# Nanobody substitutions at a helical surface of an ArsR family regulator

The binder covers a mostly helical surface of its target, an ArsR family transcriptional regulator from Actinomycetes (the sequence may represent a single domain). This surface mixes nonpolar and charged side chains and extends into an adjoining loop. Structures and binding outcomes alike come from computation, with nothing measured.

Target sequence: MPGTSETAPSDTVSEPCLRGDAALARAFTFLGKRWNAVLLGVLGRRPSGFRELSRAIGRISDSVLSERLAELTRAGLIARTVDEGPPVSVSYALTDCGRALMPALEQISQWAQENLPSEGRRQAGE

Starting nanobody (VHH) sequence: QVQLVESGGGLVQAGGSLRLSCAASGRTDYILAMGWFRQAPGKEREFVAAIRLRSGKTYYADSVKGRFTISRDNAKNTVYLQMNSLKPEDTAVYYCAATRSFIFNFSEDDFSYWGQGTQVTVSS

Backbone model:
């Protein structure tokens, strides 16, 4: 009798199928937070320090920026390095893992530009 | 960790054409866009054209629209700038540039890898 009551892969198959969405959910745990994708985009240009990132984003508070940088570092998407020259400085850069994510972010950004109205352009005339 | 080498510059008469090439080597994975900037003597470097390497979407400065065409050959990690109907004001050093970011507004600051430049001179 195929299957069914045996110790079949069916339990394993069910769990992997449900967990097939788990990778996407994990990705959007980080990408769905305000500023995380934008931070990765700014760092895609070049390694940057805290003040540079704050200026590039504009209206992010220092406490939120610090938290986001720590989260992205723990996730392995960026790396924090210390330049020990005078003065001592800290910079952040994409890791190989972070760079591998950038093409997917580009596709999402382009799709959104084509299919979602921007906040400033959702006026009645559209 | 990314090297960009331009070629194809030279002297050409007004109304003529040139094709610039830019070959990328080294760690070229996940370069998202490449483009061209130019700098005339005594002027600031200015944007000319860019292309998103995965989608092929192109962007042009107003001063070159309709005359210049940017294209890509991803198998060779190379972009091209076909320059037609050249004018003396197109005389400049042309620089290839590349970025790994999806966020850019076509300013110098958006690009982090640069070639050494190739001279284009358009005589009247």
């Amino acid at each position: 009798m195929p299957g069914t009551s045996e110790t079949a892969p069916s339990d394993t198959v069910s769990e992997p199928c449900l967990r097939g969405d788990a990778a996407l959910a994990r990705a959007f745990t980080f990408l769905g937070k305000r500023w995380n994708a934008v931070l990765l985009g700014v760092l895609g240009r070049r390694p940057s320090g805290f003040r540079e990132l704050s200026r590039a984003i504009g209206r992010i508070s220092d406490s939120v920026l610090s938290e986001r940088l720590a989260e992205l570092t723990r996730a392995g998407l960026i790396a924090r390095t210390v330049d020990e020259g005078p003065p001592v400085s800290v910079s952040y850069a994409l890791t190989d893992c972070g760079r591998a994510l950038m093409p997917a972010l580009e596709q999402i950004s382009q799709w959104a530009q084509e299919n979602l109205p921007s906040e400033g352009r959702r006026q009645a005339g559209e | 960790q990314v090297q960009l080498v331009e070629s194809g510059g030279g002297l050409v008469q007004a109304g003529g054409s040139l094709r610039l090439s830019c070959a990328a080597s080294g760690r070229t994975d996940y370069i998202l866009a490449m483009g061209w900037f130019r700098q005339a003597p005594g002027k600031e470097r200015e944007f000319v054209a860019a292309i998103r390497l995965r989608s092929g979407k192109t962007y042009y400065a107003d001063s070159v629209k309709g005359r210049f065409t940017i294209s890509r050959d991803n198998a060779k990690n190379t972009v091209y700038l076909q320059m037609n109907s050249l004018k003396p004001e197109d005389t400049a050093v042309y620089y290839c540039a590349a970025t790994r970011s999806f966020i850019f507004n076509f300013s110098e600051d958006d690009f982090s890898y640069w070639g050494q430049g190739t001279q284009v001179t358009v005589s009247s």

Residues are numbered sequentially along each chain, not by an antibody scheme. A script chooses the substitutions, and each trial is built on and compared with the incumbent, the best design up to that point.

## The CDR3 base and the helical face

If the binder takes on S112P, its engagement with the target will likely be severely impaired. Binder Ser112, in CDR3, hydrogen-bonds to the backbone of target Arg45, whereas the proline variant cannot be placed reliably on the target. Proline restricts the backbone and may distort this end of the loop. The starting design remains the incumbent.

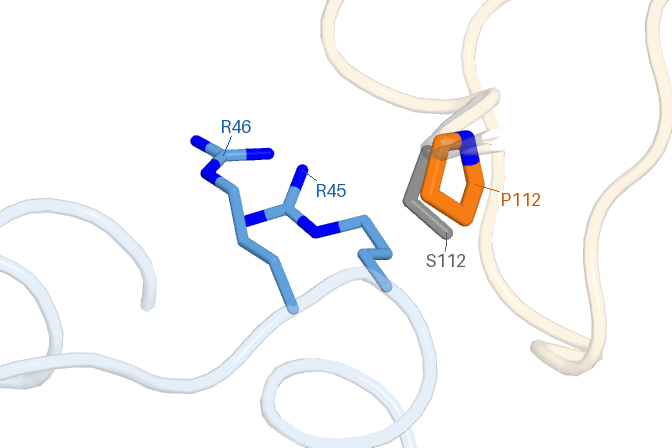
S112P beside target Arg45 and Arg46, with the old side chain in gray, the new one in orange and target residues in blue. Dashes in these pictures mark polar contacts in a single prediction; some don't hold up in repeat predictions, and the text doesn't count them.

Engineered into the incumbent, Y30P and F102H are predicted to loosen binding greatly. Binder Tyr30 lies against target Arg99, Ala100 and Pro103, while binder Phe102 rests on target Gly41, Met102, Leu105 and Glu106. The variant has no dependable binding geometry. A rigid proline in CDR1 or a polar ring on a largely nonpolar patch could be responsible, and neither is kept.

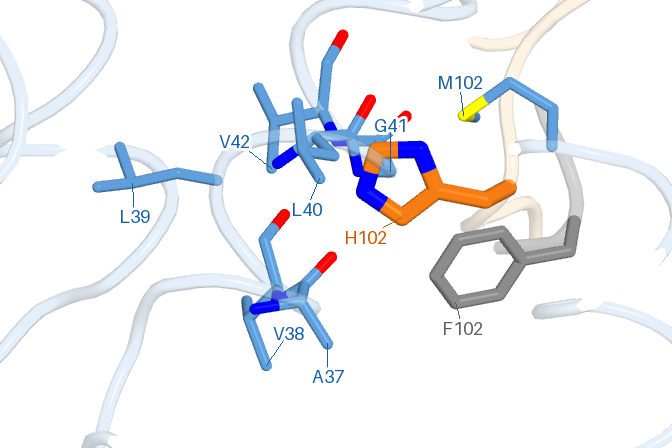
F102H overlaid on the incumbent's pose, near target Ala37 through Val42 and Met102.

R54W with S112Q makes the binder engage the target far worse in the prediction. Binder Arg54, in CDR2, originally leans on target Pro103, and the variant's position is uncertain. Both replacements are bulkier and may crowd the interface, although their effects cannot be separated. Both are discarded.

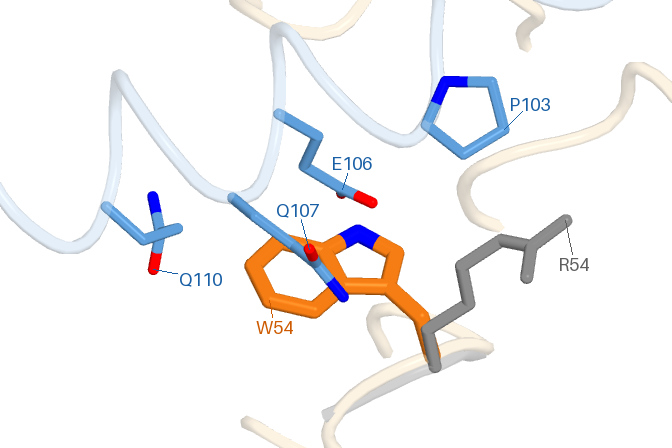
R54W overlaid on the incumbent's pose, near target Pro103, Glu106, Gln107 and Gln110.

For the D109N and S112H variant, the modelled interface binds much worse, and the pair is dropped. Binder Asp109 forms salt bridges with target Arg45 and Arg46, and its backbone hydrogen-bonds to Arg46. No reliable arrangement emerges after the change. Asparagine keeps the shape but removes the charge, a plausible cost, though the larger residue at 112 may also contribute.

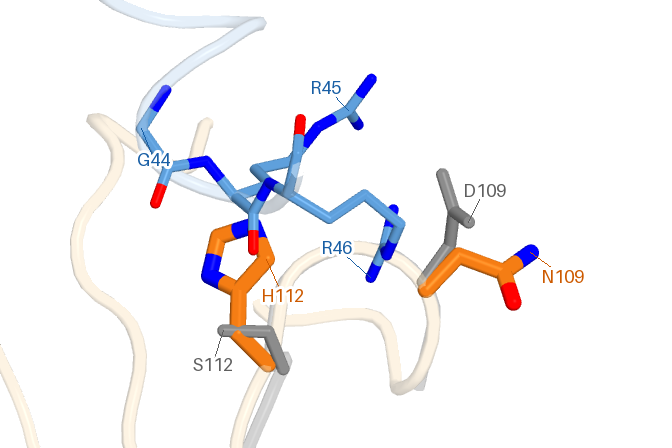
D109N and S112H overlaid on the incumbent's pose, beside target Gly44, Arg45 and Arg46.

If the binder takes on Y30I and F102H, its engagement will likely be sharply reduced. The original aromatic rings both lie against the target's helices, and the variant has no trustworthy placement there. Histidine at 102 is shared with the earlier Y30P trial, which makes it a suspect, but both trials also remove binder Tyr30. The incumbent stands.

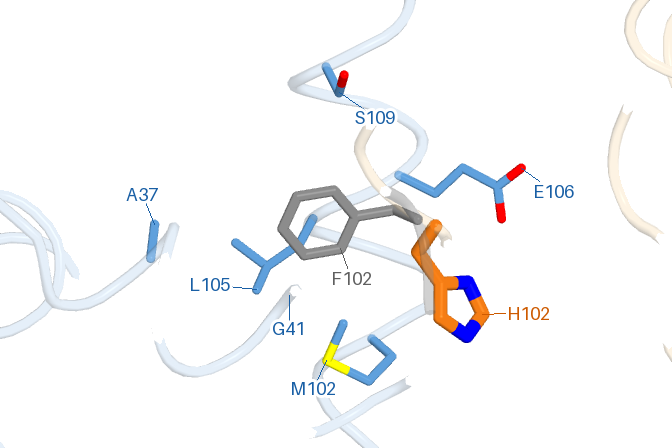
F102H near target Ala37, Gly41, Met102, Leu105, Glu106 and Ser109.

Introduced alone, L32I is predicted to weaken binding greatly and is not retained. Binder Leu32, in CDR1, fits against target Met102, Pro103 and Glu106, while the isoleucine variant's contacts cannot be assigned with confidence. The two side chains match in size and hydrophobicity, so shape is the likely issue: isoleucine branches closer to the backbone.

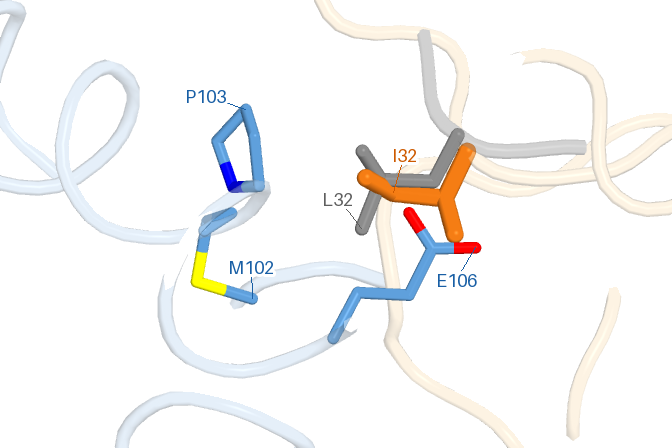
L32I beside target Met102, Pro103 and Glu106.

## CDR3 along target Gly41 to Arg46

T99L with D110E makes the binder a far poorer predicted partner for the target. Binder Thr99 only grazes target Gly44 and Arg45, and binder Asp110 forms a salt bridge with Arg45. The variant has no well-defined pose. Glutamate preserves the charge, so its extra length or the bulk of leucine may be at fault. Neither is carried forward.

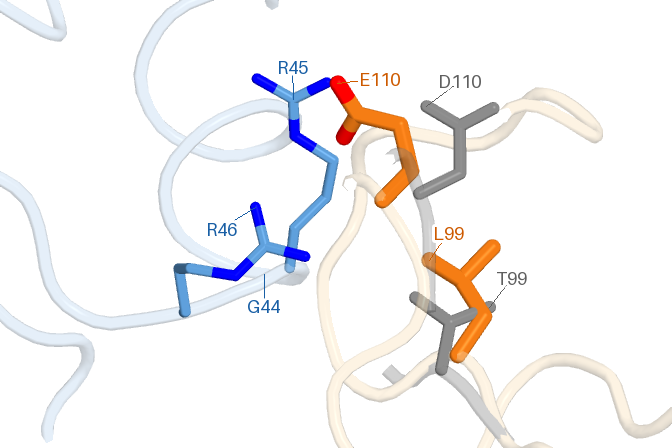
T99L and D110E overlaid on the incumbent's pose, near target Gly44, Arg45 and Arg46.

For the D110N and S112F variant, the computed interface binds far worse and cannot be positioned reliably. The substitutions remove the charge that pairs binder Asp110 with target Arg45 and put a large ring in place of binder Ser112. Either could disturb the fit around that arginine, and the incumbent is unchanged.

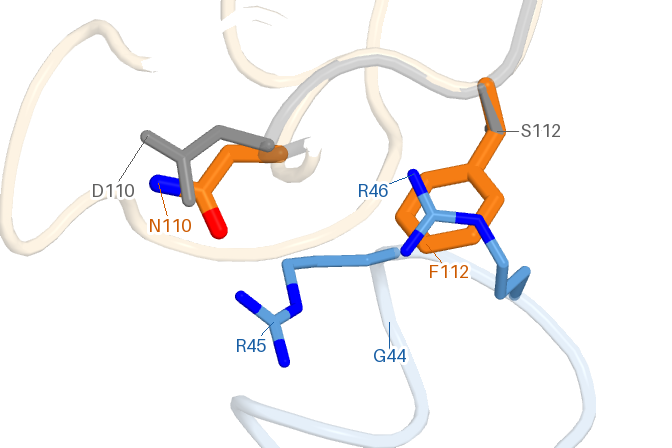
D110N and S112F overlaid on the incumbent's pose, near target Gly44, Arg45 and Arg46.

If the binder takes on R100Y and F102L, its engagement will likely be heavily impaired. Binder Arg100 touches target Arg99 despite their like charges. Tyrosine would remove that repulsion, yet the variant has no credible pose. Leucine may cover the patch under binder Phe102 less well than a flat ring does, masking any benefit at 100. The pair is set aside.

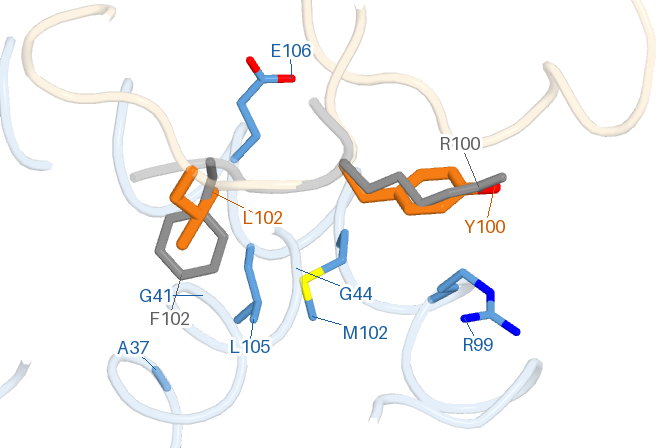
R100Y and F102L near target Gly41, Gly44, Arg99, Met102, Leu105 and Glu106.

Engineered together, F102W and F111Y are expected to loosen binding drastically, leaving the variant's placement unresolved. Tryptophan may be too large for the space that binder Phe102 fills beside target Gly41 and Leu105. Binder Phe111 hydrogen-bonds to target Arg46 through its backbone, which tyrosine could also do, but an effect of the added hydroxyl is not excluded. Neither is adopted.

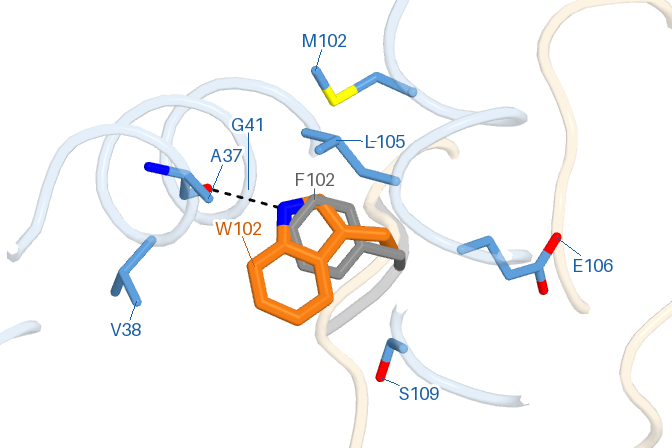
F102W near target Ala37, Val38, Gly41, Met102, Leu105, Glu106 and Ser109.

K57S with S101K makes predicted binding much worse, and both are rejected. Binder Lys57 only brushes target Gln110 and Gln113. Binder Ser101 is more closely engaged, hydrogen-bonding to the backbone of target Gly41 and nestling against Gly44 and Arg45. The variant yields no dependable pose, perhaps because a long, positive lysine suits neither the close approach nor the neighboring arginine, though K57S is not tested separately.

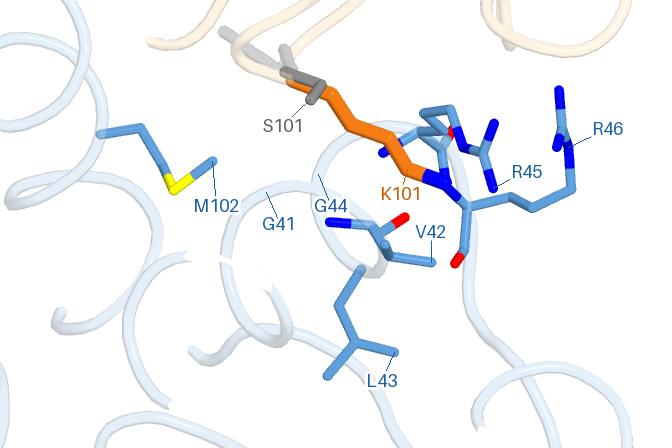
S101K overlaid on the incumbent's pose, near target Gly41 through Arg46 and Met102.

For the D109W variant, the modelled interface binds far worse, with no reliable geometry. Tryptophan cannot reproduce the salt bridges from binder Asp109 to target Arg45 and Arg46, and it adds considerable bulk. Together with the D109N trial, this suggests that a compact acid suits the position. Asp109 stays.

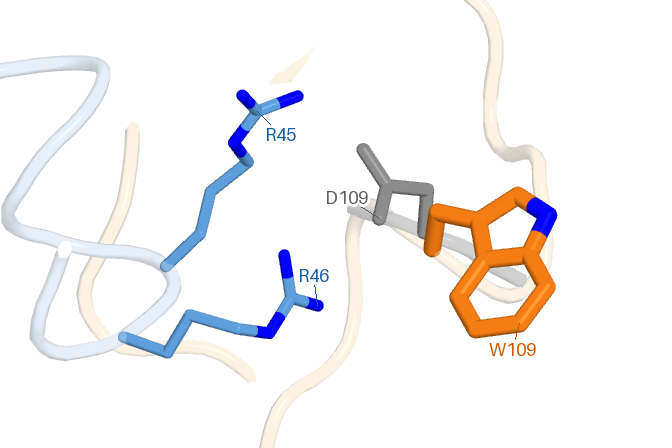
D109W overlaid on the incumbent's pose, beside target Arg45 and Arg46.

## Around target Glu106

If the binder takes on R52E, its engagement will likely be greatly diminished. Binder Arg52, in CDR2, forms a salt bridge with target Glu106 and lies against Gln110. The variant's pose is uncertain, but reversing the charge presumably turns that attraction into repulsion. Arginine is kept.

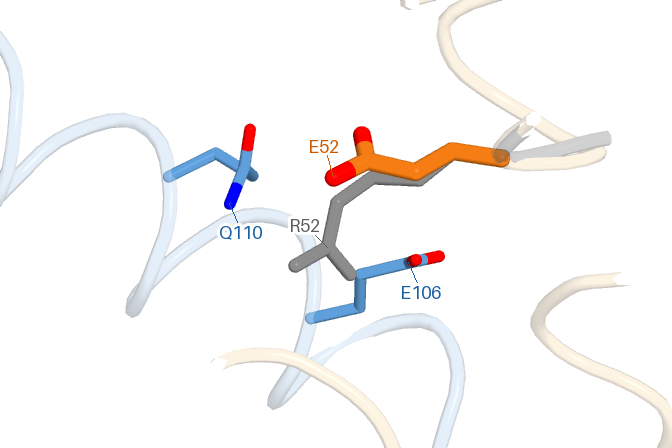
R52E overlaid on the incumbent's pose, beside target Glu106 and Gln110.

Engineered into the incumbent, F102Y is predicted to loosen binding severely. Binder Phe102 contacts target Gly41, Met102, Leu105 and Glu106, and adding just a hydroxyl leaves the complex poorly defined. The site may lack room or a hydrogen-bond partner for that group. With the histidine, leucine and tryptophan trials, this points to a specific fit for phenylalanine, which remains.

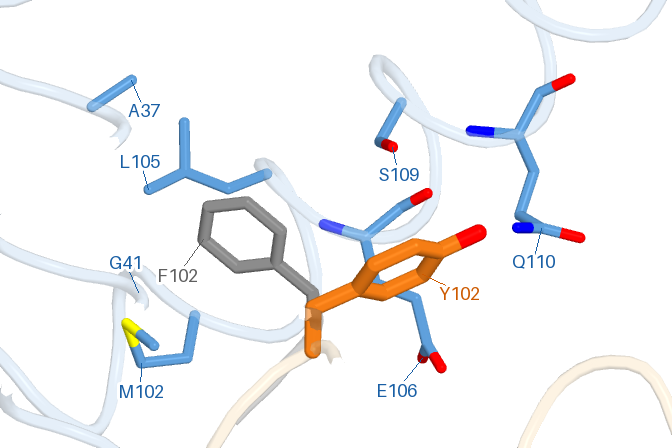
F102Y overlaid on the incumbent's pose, near target Ala37, Gly41, Met102, Leu105, Glu106, Ser109 and Gln110.

## The rim of the interface

S55T with R100E makes the binder engage the target better in the prediction. Binder Glu100 forms a salt bridge with target Arg99, replacing the like-charge pairing of Arg100. Binder Thr55 lightly touches target Gln107 and Gln110, where Ser55 has no consistent contact. Elsewhere, binder Arg27 no longer sits close to target Arg99, and binder Tyr30 loses touch with target Ala100 and Pro103. The charge reversal is the likelier cause of the gain, but it is not isolated. Both substitutions enter the new incumbent.

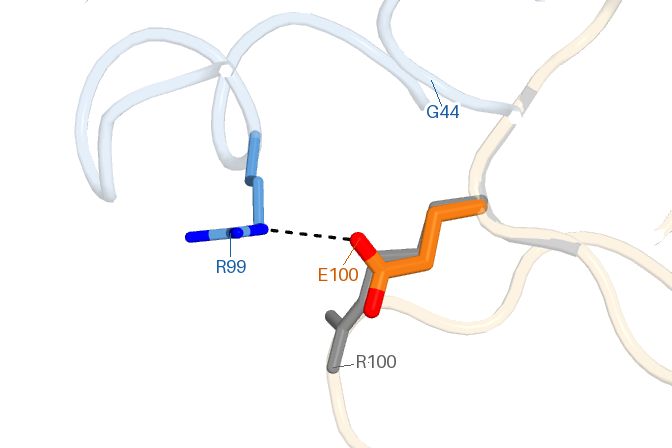
R100E beside target Gly44 and Arg99.

For the F106Y and S112G variant, the computed interface binds better, and it becomes the incumbent. Binder position 106 has no lasting target contact with either ring. Binder Gly112 gives up the serine's hydrogen bond and merely skims target Arg45 and Arg46. Binder Glu100 gains contact with target Gly44, while binder Arg52 loses a hydrogen bond to target Gln110 and binder Arg27 returns to the vicinity of target Arg99.

These contacts do not clearly explain the gain, and neither substitution can be credited alone. The serine's hydrogen bond appears dispensable, so the earlier results at 112 may instead reflect added bulk or rigidity.

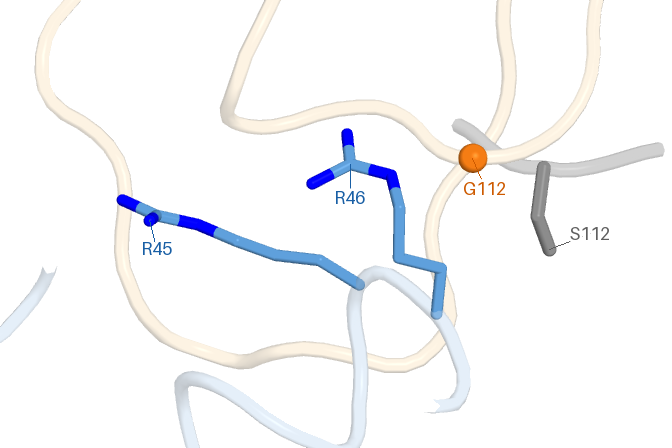
S112G beside target Arg45 and Arg46.

If the binder takes on D29E, its engagement with the target will likely be enhanced. Neither aspartate nor glutamate at this CDR1 position makes a persistent target contact, so the contacts offer no explanation. The substitution is carried forward.

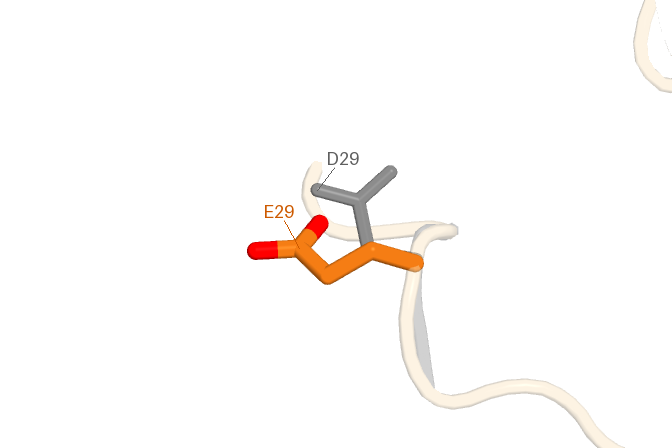
D29E in the binder, with no target residue near enough to be drawn.

## The assembled interface

The best design carries D29E, S55T, R100E, F106Y and S112G. It is predicted to bind far better than the starting design, and its interface is modelled with confidence.

Final sequence: QVQLVESGGGLVQAGGSLRLSCAASGRTEYILAMGWFRQAPGKEREFVAAIRLRTGKTYYADSVKGRFTISRDNAKNTVYLQMNSLKPEDTAVYYCAATESFIFNYSEDDFGYWGQGTQVTVSS

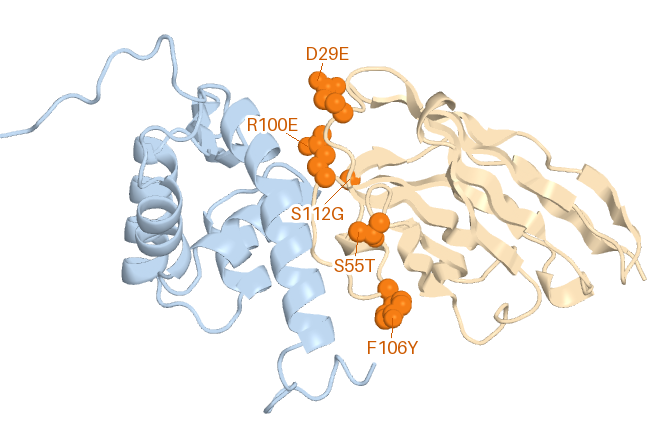
The final complex, with the target in pale blue, the binder in pale orange and side chains that differ from the start as orange spheres.

The predictions favor a closely fitted nonpolar center, with binder Phe102 against target Gly41, Met102 and Leu105, and binder Leu32 against target Met102 and Pro103. Next to them, a small binder Ser101 hydrogen-bonds to the backbone of target Gly41 and Gly44, and binder Ile103 covers target Gly41 and Val42.

Around that center, they favor complementary charges. Binder Asp109 and Asp110 meet the target's Arg45 and Arg46 patch, binder Glu100 pairs with target Arg99, and binder Arg52 and Arg27 pair with target Glu106 and Asp96, respectively.

The predictions disfavor even conservative changes at binder 32 and 102, an acid at 52, tryptophan at 109 and proline at 112. Paired substitutions suggest, less firmly, avoiding neutral residues at 109 and 110 and large side chains at 101 and 112.